# Mutations in a nanobody against antibiotic biosynthesis monooxygenase

The target was an antibiotic biosynthesis monooxygenase from Pseudomonadota.

Target sequence: MFLAMNRFQVIKDKAGDFEAMWLGRDSDLPNNPGFVEFRLLRGPEHEDYILYASHTFWESEADFVTWTKSESFRKAHKNAGKASDPVTIGHPNFESFETLQTIGKSGG

Starting nanobody, numbered sequentially along the chain: EVQLLESGGGEVQPGGSLRLSCAASGFTLDDALVSWYRQAPGKQREWVSTIWPGGMAYYAESVKGRFTISRDNAKNTLYLQMSSLRAEDTAVYYCAKPRRPTNSKDVDELAYWGQGTLVTVKP

The two are predicted to dock like this:
Amino acid sequence: MFLAMNRFQVIKDKAGDFEAMWLGRDSDLPNNPGFVEFRLLRGPEHEDYILYASHTFWESEADFVTWTKSESFRKAHKNAGKASDPVTIGHPNFESFETLQTIGKSGG
Amino acid sequence: EVQLLESGGGEVQPGGSLRLSCAASGFTLDDALVSWYRQAPGKQREWVSTIWPGGMAYYAESVKGRFTISRDNAKNTLYLQMSSLRAEDTAVYYCAKPRRPTNSKDVDELAYWGQGTLVTVKP
């Protein structure tokens, strides 16, 4: 299983706008081959920002790469980088991970 | 084996243009995040631009509007079109690929680098 993660440094007094933008969207993610799960996460508050993260799980890295080439990806990102009033400090930090171990709840 | 070979560097007047090339082998360029970095004499390497599979591109603020990253999938070659060049753009330019998709600007997270091509913008 492959994890695609973005970390956002969200400007504190714009956190509501950031959450509204994400929670109000109509996502096409579930219709993409190999999609497993998406989570939007609110993290700790720092002096100058609040940390948020998105976690998108894919069955494989290849499925993720295919999605980044798709119209679904372009629609989700067509307004990325267009900011007359930015909500985040800079661009998101993107990182990816290969799952080496999964331990589920017993009896599960 | 992953290899990256930069070319197209040279001397140019302020305000001039150059196009850098990075020939890739050992992987399909359109399947990876690939970036340009640069290193001026006596300075640390700095991120310049990254292109994603499918063509989404990102730029350092210092080059935005002047540099364009692109690729030719048939030639498996990455390009950096530079225009409105300034003295501070003088550096050795490198293309780089991580082992896994990442747009982290930390050079220690990049697994594959080219040998570099020198760009000199005359005073």

Every structure and outcome described here was computed, and none was measured.

1. With M56L in CDR2, predicted affinity rose sharply. The methionine had rested against F73 on a target helix, and the leucine kept that contact while also reaching H77. In this background the branched side chain probably fitted the two rings more snugly. This mutant became the baseline.

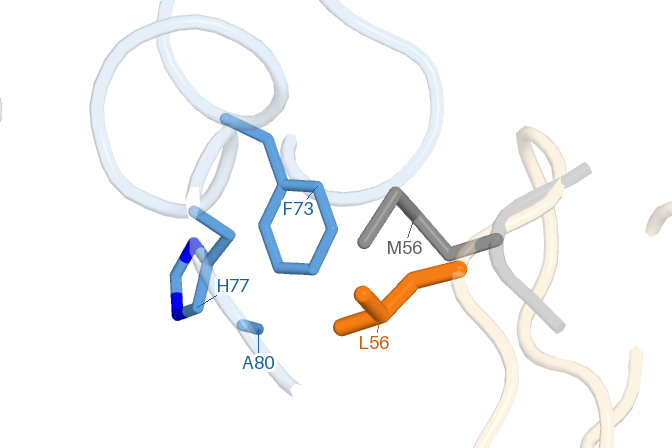
M56L beside target F73, H77 and A80, with the old side chain in gray, the new one in orange and target residues in blue. Each close-up shows one of several predicted models, with close polar atoms joined by dashes; the discussion ignores those that don't recur across predictions.

2. Y58M+T102L, in CDR2 and CDR3, made the modelled interaction much weaker. Y58 had covered target A80, H91 and P92, whereas methionine met only H91. Leucine, lacking a hydroxyl, gave up the hydrogen bond from T102 to the backbone of target F94. Its own backbone bonded to target S96, which binder P101 let go. That suggested a shift of CDR3 along the target strand, although either mutation could have caused the drop.

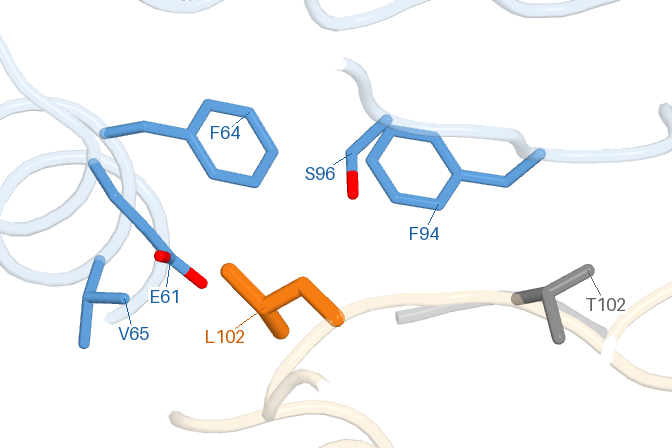
T102L with target E61, F64, V65, F94 and S96, the old binder superimposed on the new pose.

3. L33D+P101T changed CDR1 and CDR3, and predicted affinity fell steeply. Both original residues had touched target F94, and P101 had also lain against F2, E61 and S96. The mutant could not be placed reliably, so its contacts were unknown. A charge and a hydroxyl were plausibly poor partners for those aromatic rings.

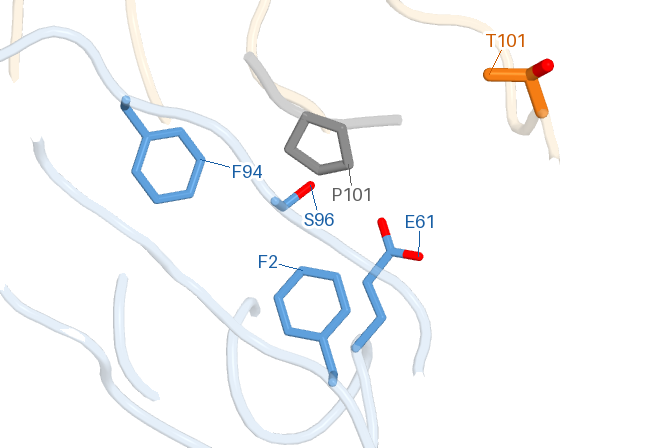
P101T overlaid on the baseline pose, with target F2, E61, F94 and S96.

4. W52V in CDR2 brought a large fall in predicted affinity. The tryptophan had spanned target F64, T68 and F73 on the helical side of the site and F94 on the strand. With valine, no dependable binding geometry emerged, presumably because so small a side chain could not bridge the two surfaces.

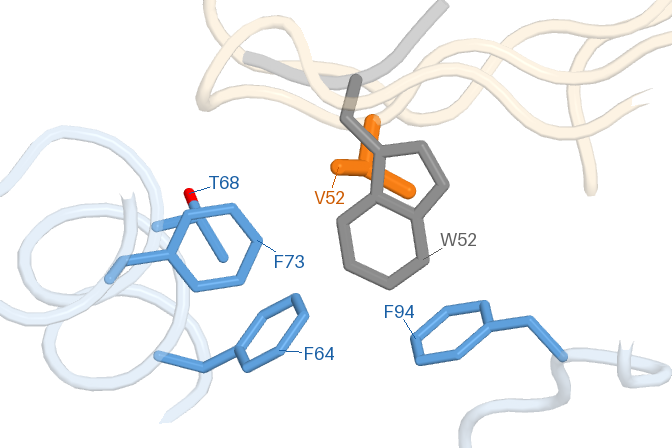
W52V among target F64, T68, F73 and F94.

5. With L33V+N103F+S104F+V107M, in CDR1 and CDR3, the modelled interaction got weaker. V33 lost hold of target F94, and position 107 still had no stable partner. F103 gained target H91, and F104 lay against target N93 and E95. The main-chain pairing of residue 103 with target F94 survived, but the side-chain hydrogen bonds from N103 and T102 to that backbone disappeared. The added aromatic surface apparently did not repay these losses.

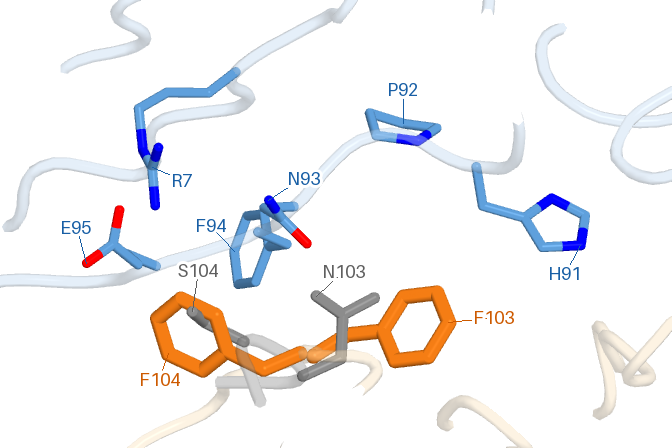
N103F+S104F with target R7, H91, P92, N93, F94 and E95.

6. Predicted affinity rose with L56Y+P101L. The tyrosine retained target F73 and H77 and extended to A80. L101 preserved the backbone hydrogen bonds to target S96 and the contact with E61, but traded packing against F2, F94 and S96 for F64. Binder framework residue W47 lost target H91. The wider reach of the tyrosine may have helped, but neither mutation was tested alone in this background. Both were carried into the new baseline.

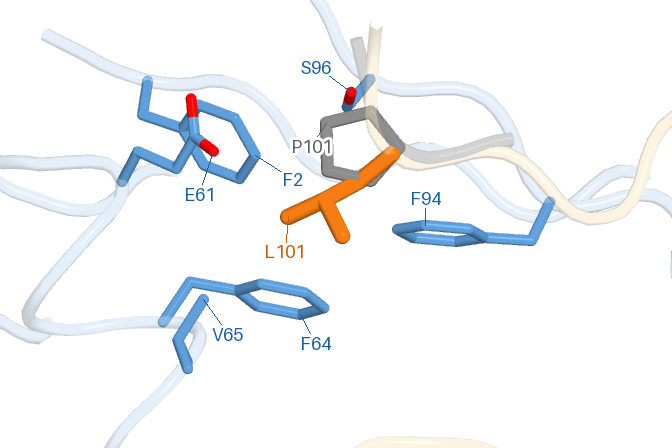
P101L surrounded by target F2, E61, F64, V65, F94 and S96.

7. Y56H+Y58R+L101Y+N103Y weakened the modelled interaction greatly. In the baseline, the two CDR2 tyrosines had covered target F73, H77, A80 and H91, while L101 and N103 had hydrogen-bonded to target S96, F94 and P92. The mutant had no trustworthy pose. More polar residues in CDR2 or crowding in CDR3 could have been responsible.

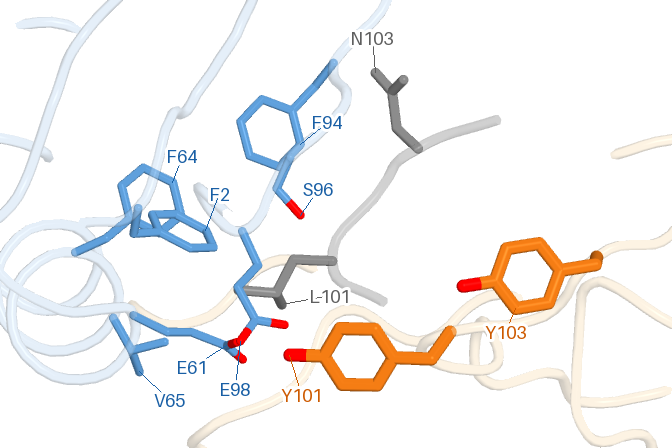
L101Y+N103Y overlaid on the baseline pose, with target F2, E61, F64, V65, F94, S96 and E98.

8. L33F+Y56M+Y58N+L101P made the modelled interaction stronger. L33 had only grazed target F94, whereas F33 sat against both F64 and F94. M56 held target F73 and H77 without A80, N58 kept target H91, and P101 recovered its packing with target F2, F94 and S96. Binder W47 also regained H91, and binder R100 formed a salt bridge to target E98. A ring joining the target's two phenylalanines was an attractive explanation, though L33F was never isolated. All four mutations went into the baseline.

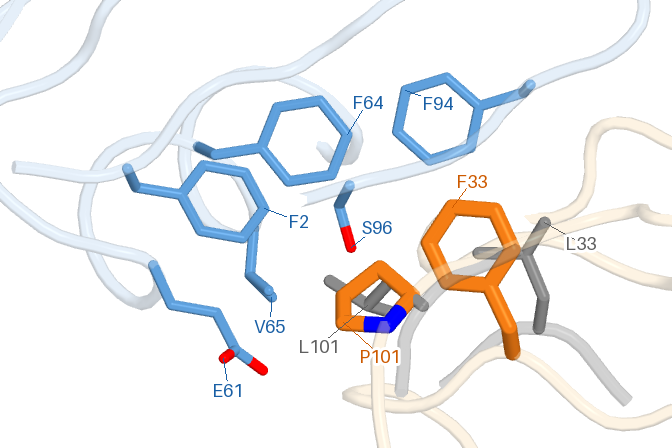
L33F+L101P with target F2, E61, F64, V65, F94 and S96.

9. P53L+P101L, in CDR2 and CDR3, lowered predicted affinity. Residue 53 moved from target V65 and K69 to F64 and T68, and L101 also leaned onto F64, leaving F2 and F94. Binder F33 lost F64, W47 lost target H91, and the salt bridge from D30 to K69 broke, although N58 gained a hydrogen bond to H91. The leucines may have competed with F33 for the same ring.

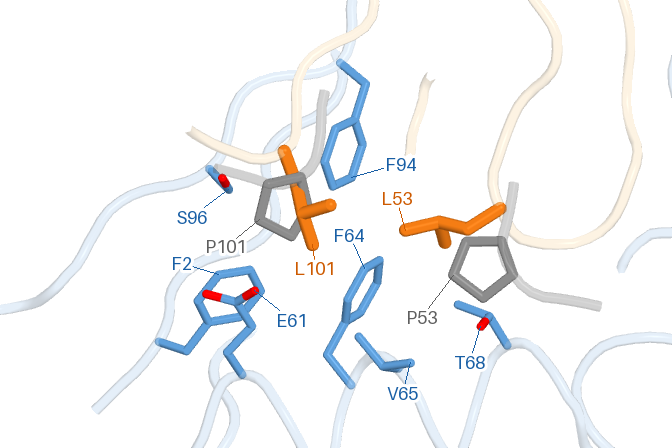
P53L+P101L with target F2, E61, F64, V65, T68, F94 and S96.

10. For the CDR3 pair P101N+S104L, the modelled interaction was far weaker. N101 left target F2, E61 and F94 and lay against S96 and F97. L104 paired its backbone with target F94, which the serine had hardly reached, while T102 switched its hydrogen bonding from F94 to S96. N103 lost its bond to target P92, and P53 lost target K69. The loop seemed to have slipped along the strand, vacating the proline's site.

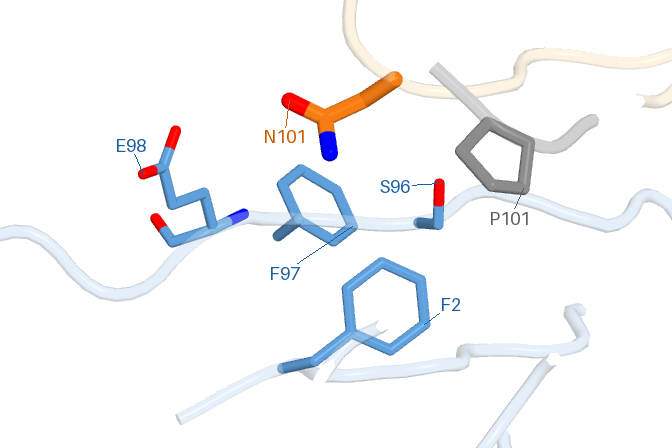
P101N with target F2, S96, F97 and E98, the old binder superimposed on the new pose.

11. D31V+P53H, in CDR1 and CDR2, sent predicted affinity down sharply. D31 had formed a salt bridge with target K69, and P53 had nestled against V65 and K69 on the same helix. The mutant's position was too uncertain to read contacts from. Valine could not supply the charge, and histidine may have been too bulky, but their effects were not separable.

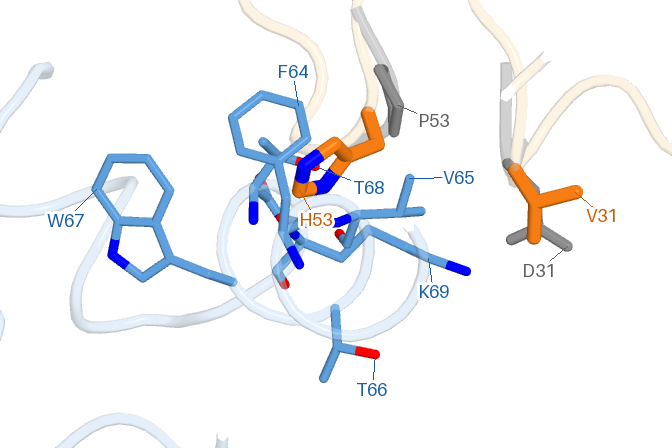
D31V+P53H overlaid on the baseline pose, with target F64, V65, T66, W67, T68 and K69.

12. With W52L, the modelled interaction became much weaker. The tryptophan had contacted target F73 and F94 in this baseline, whereas leucine merely brushed F73. Binder P101 also exchanged target F94 for F64. Together with W52V, this suggested that hydrophobicity was insufficient here and that the breadth of the indole ring mattered.

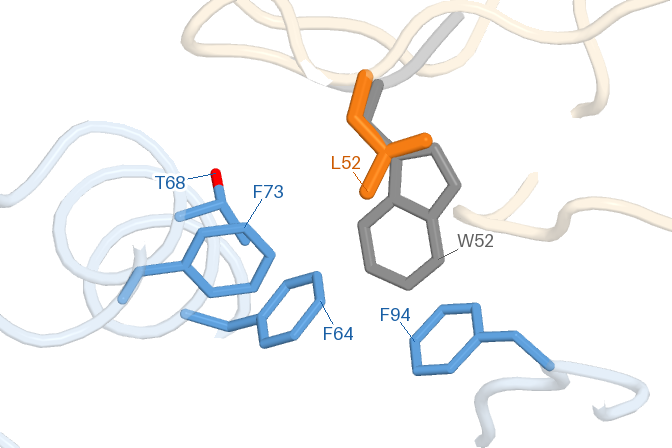
W52L among target F64, T68, F73 and F94.

13. P101L on its own reduced predicted affinity. Leucine kept target F2 and E61 and added F64 and a main-chain pairing with S96, but stopped packing against F94 and S96. Binder F33 again lost F64, and P53 came away from target V65 and K69. The same mutation had been part of the gain in mutant 6, so either L56Y carried that result or L101 was better tolerated before F33 was present.

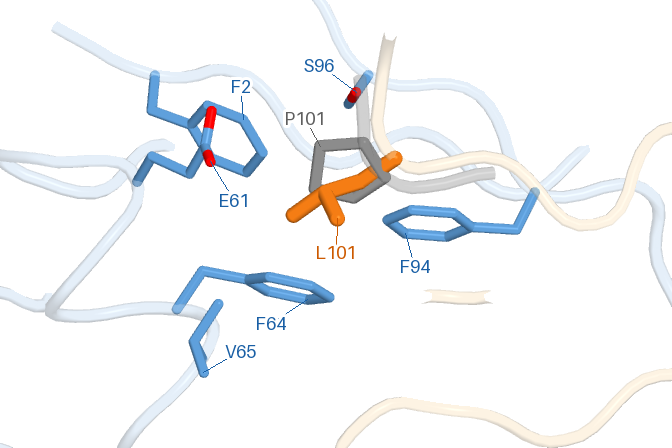
P101L with target F2, E61, F64, V65, F94 and S96.

14. M56D+N58Y+D106S+E109Y, across CDR2 and CDR3, produced a large drop in predicted affinity. D56 lost target H77 and scarcely reached F73, and Y58 did not keep the asparagine's contact with target H91. Position 106 had no consistent partner before or after, while Y109 gained packing and a hydrogen bond with target E95. A short, charged residue at the aromatic patch facing position 56 was a likely cost, though it was not tested alone.

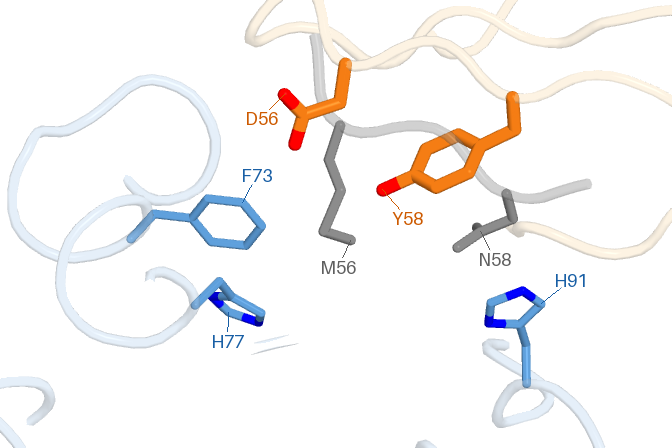
M56D+N58Y beside target F73, H77 and H91.

15. P53H+Y59E+P101W+N103Q left the modelled interaction far weaker. The prolines had fitted against the target helix at V65 and K69 and the surface around F2 and F94. N103 had bonded to the target backbone, while Y59 in CDR2 had only skimmed target H91. No convincing pose was obtained, so contacts could not identify the cause, but enlarging three interface residues at once may have prevented a close fit.

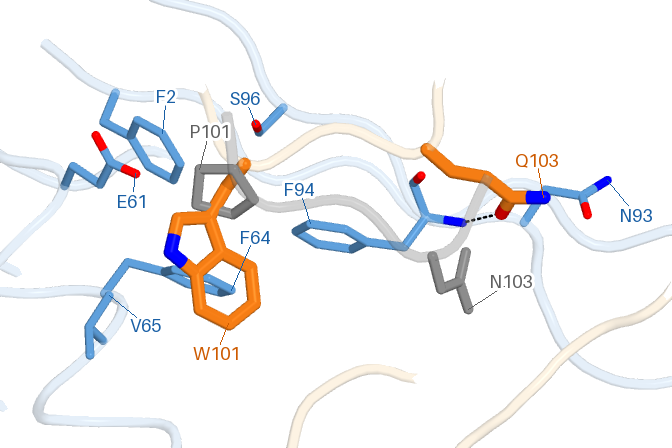
P101W+N103Q with target F2, E61, F64, V65, N93, F94 and S96.

16. After N103V in CDR3, predicted affinity fell. Valine maintained the packing and main-chain pairing with target F94, but could not replace the amide's hydrogen bonds to the backbone of P92 and F94. Binder N58 also lost target H91, while P101 picked up target F64. As in mutant 5, the polar side chain seemed to offer something a hydrophobic one could not.

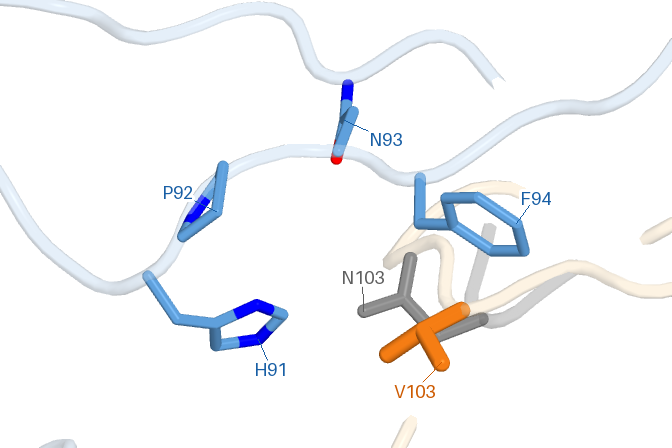
N103V beside target H91, P92, N93 and F94.

Mutant 8 was the best design overall, with a confidently modelled interface and much higher predicted affinity than the start. Because positions 56 and 101 had returned to their starting residues, it differed from the start only by L33F+Y58N.

Final sequence: EVQLLESGGGEVQPGGSLRLSCAASGFTLDDAFVSWYRQAPGKQREWVSTIWPGGMANYAESVKGRFTISRDNAKNTLYLQMSSLRAEDTAVYYCAKPRRPTNSKDVDELAYWGQGTLVTVKP

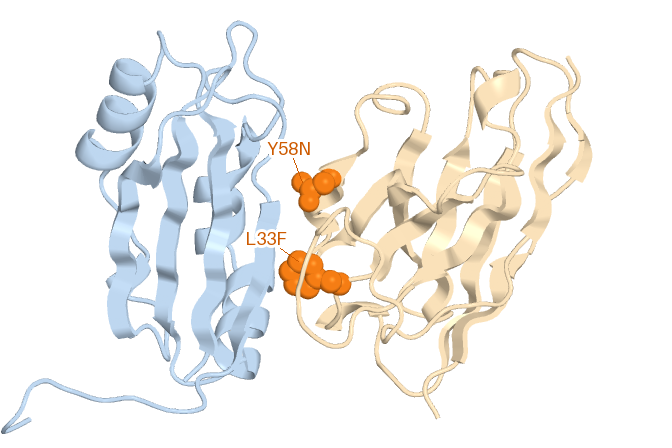
The whole final complex, with the target in pale blue, the binder in pale orange and side chains that differ from the start as orange spheres.

The predictions favored a binder that covered the target's aromatic surface at F64, F73 and F94 while hydrogen-bonding along the neighboring backbone. On the binder, single mutations gave the clearest support to a broad tryptophan at 52, a compact proline at 101 when F33 was present, and an asparagine at 103 that bonded to the backbone of target P92 and F94. Position 56 suited a sizeable hydrophobic residue against target F73 and H77. Leucine far outperformed methionine there at the start, but was not tried in the final background.

Phenylalanine at 33 and asparagine at 58 were favored as a pair. Support for keeping binder P53 against the helix, T102 on the strand and an acidic D31 near target K69 came only from combined mutations. The predictions argued against shrinking W52 or making 103 hydrophobic and, less directly, against aspartate at 33 or 56, bulkier residues at 53, and polar or aromatic residues at 101. New contacts at the margins did not make up for disturbing this core.